Antibody variants against an acidic face of a DUF1330 domain-containing protein

A carboxylate is costly to bury unless something replaces the water around it. That was the problem posed by this site on a DUF1330 domain-containing protein, where an acidic helix lay beside a less polar strand.

Target sequence: MTGLNVESDPLAKLVTRAGDGAIIVVNLVRLQPGKEEAHQSYLDAVGPILARHGGLPSYAGESLGTLIGEEHWDRVAITHYPSTQALHNFVTDPEFVALAPLRHDALEAGVVHVFRAP

Starting antibody Fv: VH: QVELVQSGAEVKKPGESLKISCKGSGYNFEDSTVGWVRQAPGKGLEWMGIILPIADLPRYSPSFQGQVTISADKSISTAYLQWSSLKASDTAMYYCARRSPEYGFTSLAYWGQGTLVTVSS VL: DIALTQPASVSGSPGQSITISCTGTSSDPGLYITFSWYQQHPGKAPKLMIYEDSNRRSGVSNRFSGSKSGNTASLTISGLQAEDEADYYCSSYDWSQSSWVFGGGTKLTVL

Predicted starting complex, target first:
């Protein structure tokens, strides 16, 4: 399973590129068959952890399909963080880290992209 | 058939303990979050919290943190709501509820029949 | 945090249409609020009527419709019938709290 865990080297590079500015984090996932409820339960577990580190979920939804290209994703979540430090604090929180097996069980694949917020 | 069946009504005195149950059937209990909703007599619906059974992981509304214990026994597909010391203000109807994928994940599609808890001297 | 505000009561006569409003406010600007509606008859569990703002649950009469404009949801009941007399709750899921939030409920009286 690819894209399931945060790696330290990419995170360090993001901190350098973003500086102190606010960021938008886009999480795209493809689910294992029949794991829709399991994934939502994982998100229920993660939500409070994300929030106490200053994460603000602005959108989450299920795909209606792919308009252009051959790549397919099942769900998207878009979260705002006040800084890359807030993101770092969240992804290194031991309570979040402990939930990794639940994420792994639900997902076939996932990617997380980080953008500057306006 | 998805079904949530709750334990029967309870009449208790202040200071007593209580554990009420919600048995789920017709779906994968381990994968599905189960929540608890309180409704005091003549009042509205209040969210209490959830349990993720496979991880034995509860999450509480701030108003109910430390006031109740939410748990599950996945071997018998049952969620629980528990008080160590009941107060008269705990008198209410208690519902368990769950979401279902066919009705979206932001709504509670299935509800138990409710358990009336009466706490009086 | 999300808070939902409903009127305490609404009334109508058989055959009329009525609308119940639900206004969501949030401490987080830009938070996307998705609404659901529940009907509750006395002594009964709530029943999901509308999910994701405007979708009817299977088996719910097309006399019930939901809509949203900004952060205000509306439940409209057309062709009002005596059996529609019940309490109605709007609800939303607060992703930042992983919690459901309910409005205070609206008592519908059919006169």
């Amino acid at each position: 399973m690819t894209g399931l865990n945060v790696e330290s080297d990419p995170l360090a590079k993001l901190v350098t590129r973003a500086g102190d500015g606010a960021i938008i984090v886009v999480n795209l996932v493809r689910l294992q068959p029949g794991k829709e409820e399991a994934h939502q339960s994982y998100l229920d577990a993660v939500g409070p952890i994300l929030a106490r580190h200053g994460g603000l979920p602005s959108y989450a939804g299920e795909s209606l399909g792919t308009l252009i290209g051959e790549e397919h994703w099942d769900r998207v979540a878009i979260t705002h963080y006040p800084s890359t430090q807030a993101l770092h604090n969240f992804v290194t929180d031991p309570e979040f880290v402990a939930l990794a097996p639940l994420r792994h069980d639900a997902l076939e694949a996932g990617v997380v992209h980080v953008f500057r917020a306006p | 058939q998805v079904e949530l069946v709750q334990s029967g009504a309870e009449v208790k005195k202040p200071g007593e303990s209580l554990k009420i149950s919600c048995k789920g059937s017709g779906y994968n209990f381990e994968d599905s979050t189960v929540g608890w909703v309180r409704q005091a007599p003549g009042k509205g619906l209040e969210w209490m919290g959830i349990i993720l059974p496979i991880a034995d992981l509860p999450r509480y509304s701030p108003s109910f943190q430390g006031q109740v214990t939410i748990s599950a026994d996945k071997s018998i597909s049952t969620a629980y709501l528990q008080w160590s010391s009941l107060k008269a203000s705990d008198t209410a109807m208690y519902y368990c509820a769950r979401r279902s994928p066919e009705y979206g994940f932001t709504s509670l599609a299935y509800w138990g029949q409710g358990t009336l808890v009466t706490v009086s001297s | 945090d999300i808070a939902l505000t409903q009127p305490a009561s609404v009334s109508g006569s058989p055959g009329q249409s009525i609308t119940i409003s639900c206004t969501g406010t949030s401490s987080d600007p830009g938070l996307y609020i998705t609404f659901s509606w529940y009907q509750q008859h006395p002594g009964k569990a709530p029943k999901l009527m509308i999910y994701e703002d405007s979708n009817r649950r299977s088996g719910v009469s097309n006399r019930f419709s939901g809509s949203k404009s900004g952060n205000t949801a509306s439940l409209t009941i057309s062709g009002l019938q005596a059996e529609d007399e019940a309490d109605y709750y709007c609800s939303s899921y607060d992703w930042s709290q992983s919690s459901w939030v309910f409005g205070g409920g609206t008592k519908l009286t059919v006169l």

All structures and binding outcomes here came from computation, with nothing measured at the bench. Binder residues carry H: or L: for the heavy or light chain and are numbered sequentially along each; target residues have no prefix. Each variant was made from the baseline, the best design so far, and its edits were kept only if it ranked higher.

The first variant, H:R99→H/L:Y93→N, changed two partners of D44: an arginine that formed a salt bridge with it and lay against Q40, and a hydrogen-bonding tyrosine. Compared with the baseline, it showed a large loss of predicted affinity. No reliable complex emerged. The shorter side chains probably could not satisfy the carboxylate.

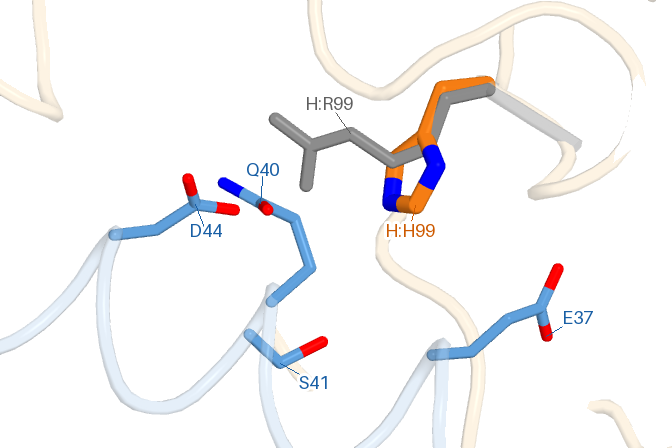
H:R99→H overlaid on the baseline pose near Q40 and D44, with the old side chain gray, the new one orange and target residues blue. Only one of the repeated predictions is pictured each time, with dashes for its possible hydrogen bonds; some don't hold up in repeat predictions, and the text doesn't count them.

H:S100→H/H:F105→Q replaced a serine that grazed E37 and a phenylalanine resting against E36, E37, Q40 and R75. These edits brought no real shift in modelled binding. The histidine found no lasting partner and the glutamine kept only Q40, suggesting that the phenyl ring's wider contacts were dispensable.

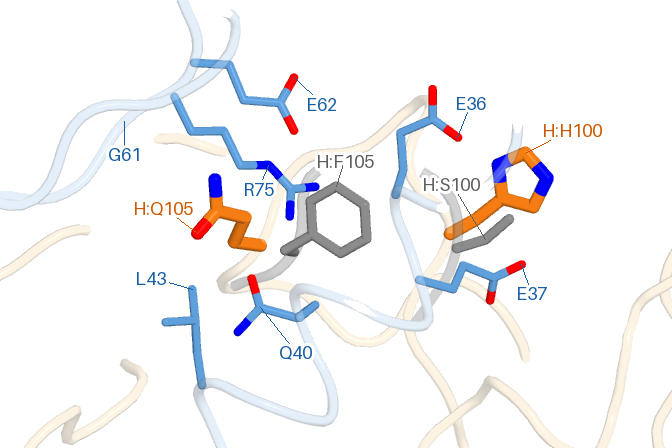
H:S100→H/H:F105→Q beside E36, E37, Q40 and R75.

In H:S32→R/H:L52→N, the old serine had brushed E37 and S41, and the leucine had leaned on S41. Computed affinity afterward stood below the baseline's. The asparagine hydrogen-bonded to S41 and H:T33 to E37, but the arginine held nothing steadily, and H:D31 lost K35, A38 and S41. The bulky arginine may have displaced the first heavy-chain loop.

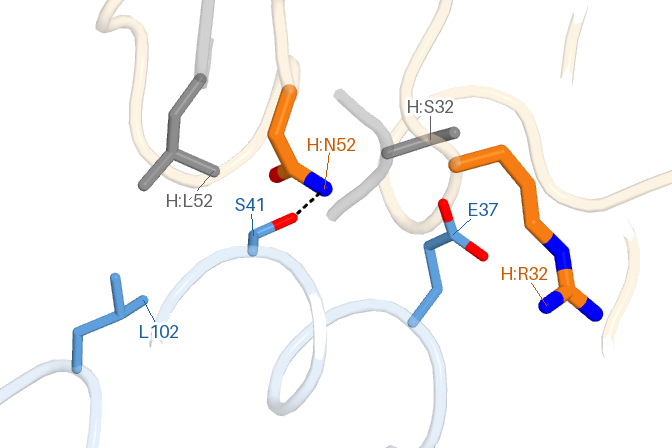
H:S32→R/H:L52→N with E37, S41 and L102.

H:F105→W/L:W95→V enlarged the ring lying against E36, E37, Q40 and R75, and shrank a side chain touching P57. Predicted binding improved, and this variant became the baseline. H:W105 kept the old contacts and reached E62, adding packing and a hydrogen bond, while L:V95 still met P57. Unlike phenylalanine, tryptophan offers a carboxylate an NH donor, which plausibly helped, though the valine may also have contributed.

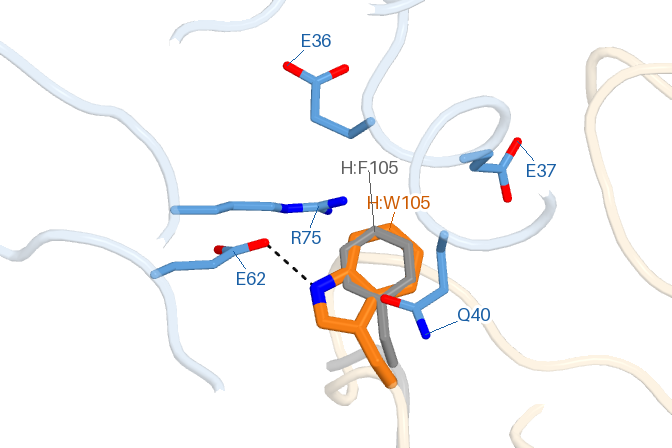
H:F105→W among E36, E37, Q40, E62 and R75.

H:R59→E/L:Y32→F altered an arginine that bonded to the A45 backbone and paired with E95, along with a tyrosine now just skimming S58. The expectation from the model was much weaker binding, and the antibody could not be placed with confidence. Repulsion between the new glutamate and E95 was a likely cause.

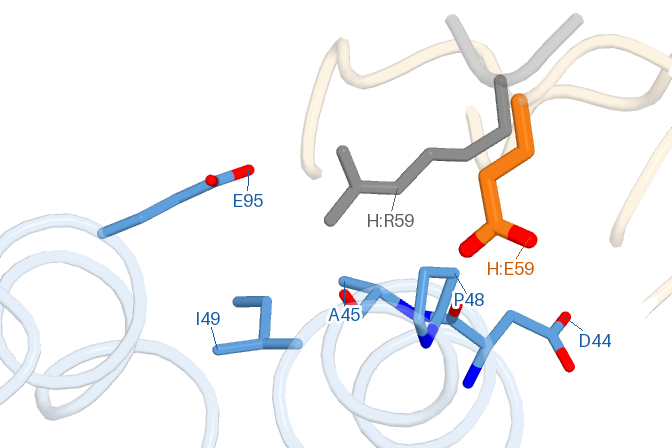
H:R59→E superimposed on the baseline pose near A45, P48 and E95.

H:R59→S/L:Y32→W changed the same partners of A45, E95 and S58. Its affinity was estimated to be far lower than the baseline's. The serine only grazed P48, the new tryptophan made no stable contact, and H:T33 lost a hydrogen bond to S41. Serine was probably too short to stand in for arginine, although the larger light-chain ring could also have interfered.

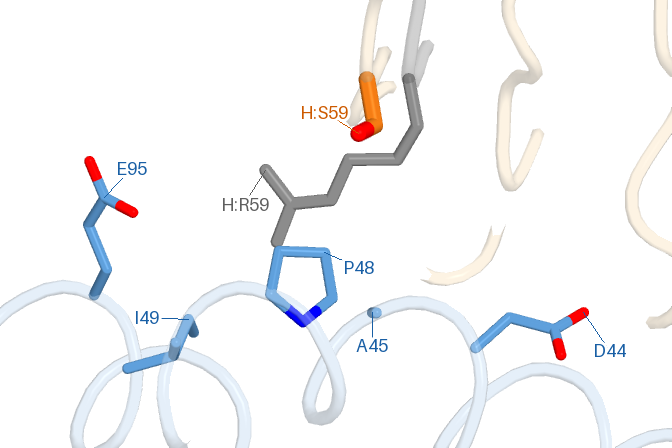
H:R59→S with A45, P48 and E95.

H:P101→D/L:Y32→V replaced a proline lying against E37 and the tyrosine at the edge of S58. Relative to the baseline, this binder lost predicted affinity. The aspartate sat close to E37, and the valine had no steady partner. Putting like charges together was the simplest explanation, though removing proline may also have loosened the loop.

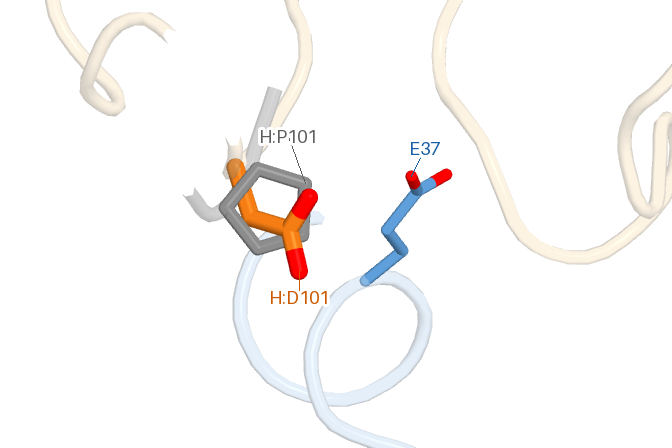
H:P101→D next to E37.

H:D31→L/L:V95→T exchanged an aspartate that touched E37 and A38, with a backbone hydrogen bond to S41, and the valine on P57. The result was a steep decline in modelled binding. No dependable pose was available to explain it. Leucine may have suited the polar surroundings poorly, or threonine the nonpolar proline ring.

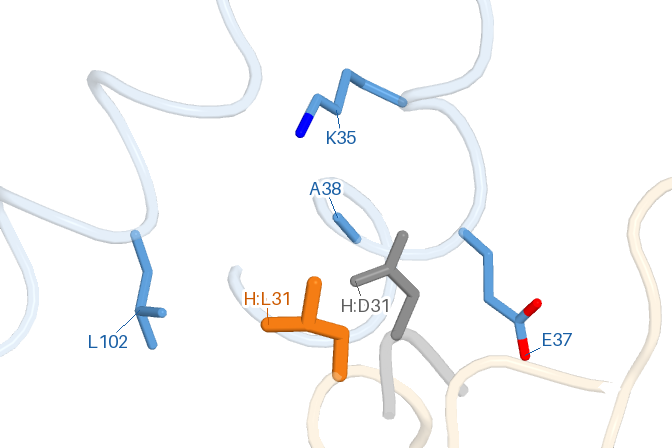
H:D31→L near K35, E37, A38 and L102.

L:D28→N/L:V95→P changed the residues resting on L56 and P57, respectively. Computed affinity rose above the baseline's, and both edits were carried forward. Both contacts survived, L:N28 added a hydrogen bond to the P57 backbone, and L:Y32 bonded backbone to backbone with S58. An amide can donate to a carbonyl where a carboxylate cannot, and proline may have steadied its loop; either could account for the gain.

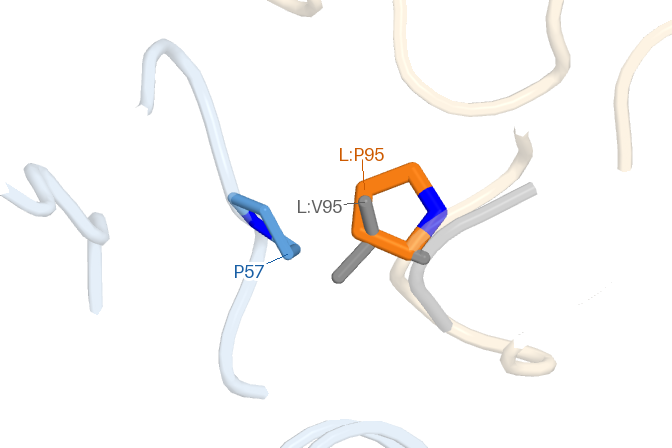
L:V95→P against P57.

H:S32→T/H:R59→Y replaced a serine now hydrogen-bonded to E37 and the arginine contacting A45, P48 and E95. Predicted binding held about steady, so the baseline stayed. Threonine preserved the E37 bond, while tyrosine gave up the salt bridge but kept the A45 backbone bond and lay across A45 and P48. Reach and hydrogen bonding seemed to matter more here than positive charge.

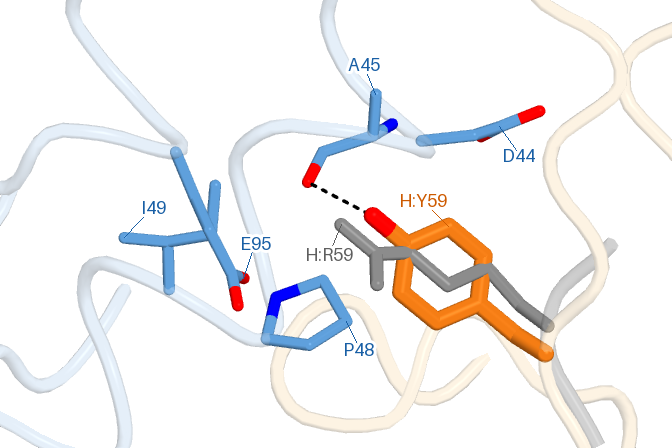
H:R59→Y beside A45, P48 and E95.

H:R99→G/H:W105→Q removed the arginine on Q40 and D44 and the indole spanning E36, E37, Q40, E62 and R75. These edits were expected to weaken binding severely, and no trustworthy complex was obtained. Since glutamine had been tolerated at H:105 earlier, suspicion fell mainly on the lost D44 salt bridge and glycine's flexibility.

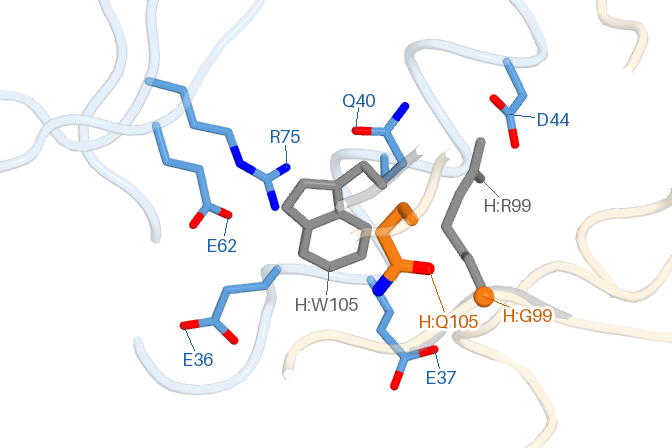
H:R99→G/H:W105→Q placed on the baseline pose near E37, Q40, D44 and E62.

H:R98→N/H:R99→S exchanged the arginines paired with E37 and D44, respectively. Estimated affinity was far below the baseline's, again without a convincing pose. Short, neutral side chains presumably could not offset the helix's negative charge.

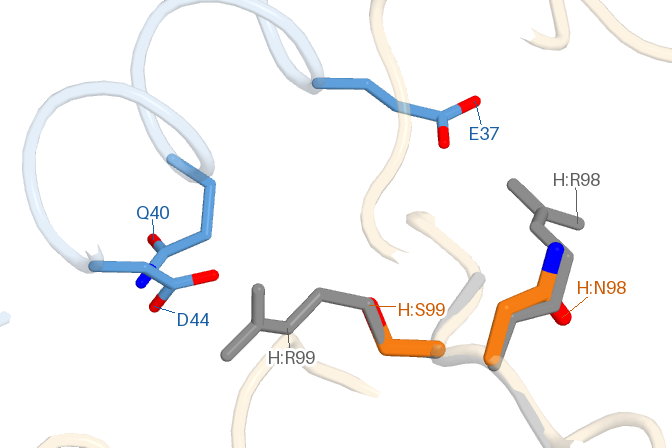
H:R98→N/H:R99→S overlaid on the baseline pose with E37, Q40 and D44.

H:S32→T/L:S96→N changed the serine bonded to E37 and another in glancing contact with G47, P48, A51 and P57. Against the baseline, it showed a loss of computed affinity. The asparagine settled on A51 and P57 and bonded to the G55 backbone. However, threonine met E37 without a hydrogen bond, H:W105 left E36 and E37, and H:D31 paired with K35 but approached the target's D105. The local gains may have cost a better fit elsewhere.

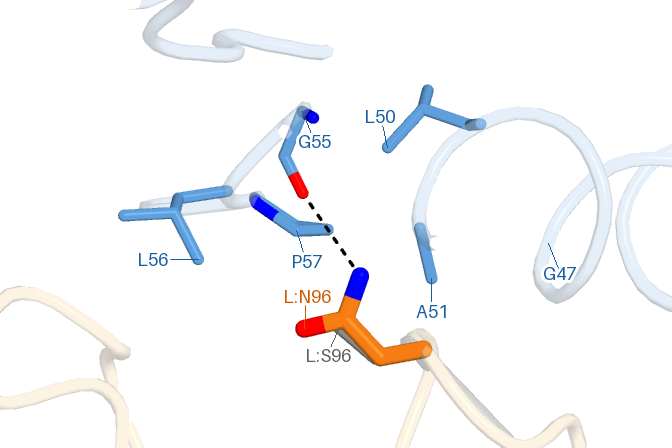
L:S96→N near A51, G55 and P57.

H:I50→Q/L:Y32→F replaced an isoleucine covering D44 and the tyrosine engaging S58 and Y59. Introducing the pair produced a decline in predicted binding. Phenylalanine kept both strand contacts, whereas glutamine scarcely reached D44, and packing was lost between H:P101 and E37 and between H:W105 and E62. Poorer enclosure of D44 seemed a likelier cause than the missing hydroxyl.

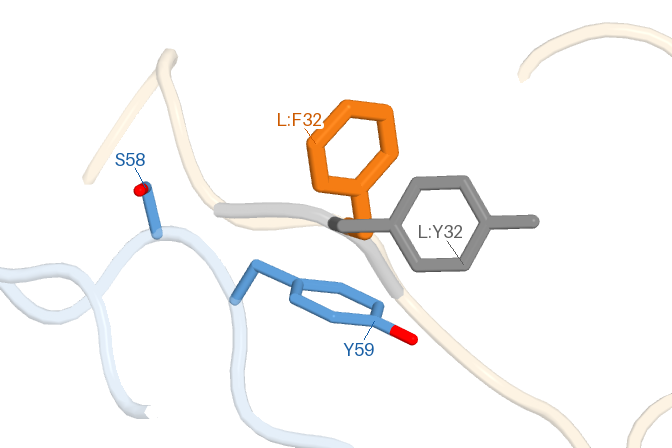
L:Y32→F alongside S58 and Y59.

H:R59→Y/L:Y93→T altered the arginine on A45, P48 and E95 and the tyrosine bonded to D44. Modelled affinity fell below the baseline's. H:Y59 made the same contacts as before, but threonine had no steady partner and H:T33 lost its hydrogen bonds to S41. The earlier tolerance of H:Y59 pointed toward the missing D44 bond.

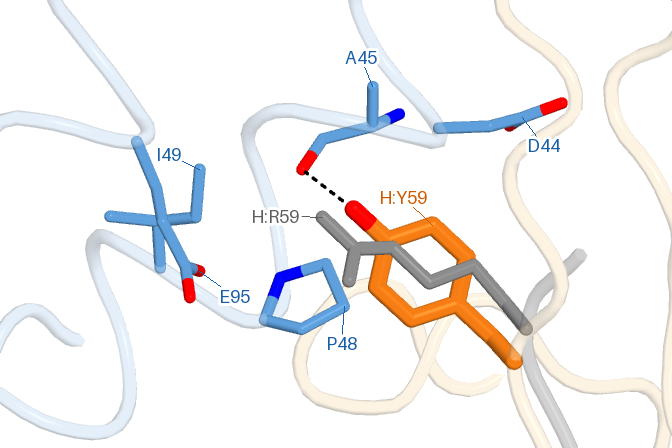
H:R59→Y with D44, A45, P48 and E95.

H:W105→F/L:P95→W put starting residues back in place of the indole spanning E36, E37, Q40, E62 and R75 and the proline on P57. Predicted binding deteriorated. Phenylalanine reached neither E62 nor R75, L:W95 touched P57 and A60, and H:R59 slipped off P48. This fitted a useful role for the bond to E62, without separating it from the benefit of a compact residue at L:95.

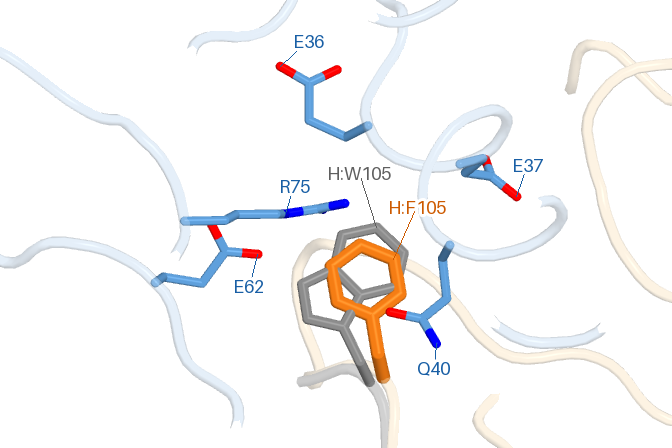
H:W105→F among E36, E37, Q40, E62 and R75.

The best design overall carried H:F105→W/L:D28→N/L:W95→P. It had a confidently modelled interface and was predicted to bind far better than the start.

Final sequence: VH: QVELVQSGAEVKKPGESLKISCKGSGYNFEDSTVGWVRQAPGKGLEWMGIILPIADLPRYSPSFQGQVTISADKSISTAYLQWSSLKASDTAMYYCARRSPEYGWTSLAYWGQGTLVTVSS VL: DIALTQPASVSGSPGQSITISCTGTSSNPGLYITFSWYQQHPGKAPKLMIYEDSNRRSGVSNRFSGSKSGNTASLTISGLQAEDEADYYCSSYDPSQSSWVFGGGTKLTVL

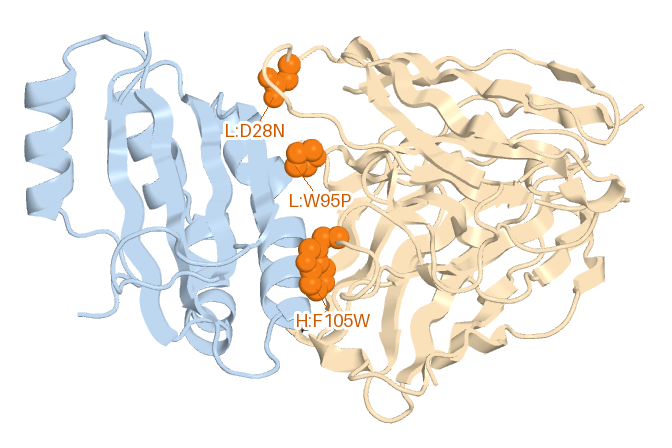
The final complex, with the target pale blue, the binder pale orange and side chains differing from the start as orange spheres.

Because the edits came in pairs, preferences at single positions remained inferences. The predictions favored meeting the acidic helix with arginines at H:98 and H:99, and surrounding D44 with hydroxyls from H:T33 and L:Y93 and nonpolar cover from H:I50. They preferred a long hydrogen-bond donor at H:59, either arginine or tyrosine, and tryptophan at H:105 to reach E62. Along the strand, they favored an amide at L:28, an aromatic ring at L:32 and a compact proline at L:95. They argued against acids beside E37 or E95, bulky replacements at H:31 and H:32, and shortening the side chains that held D44.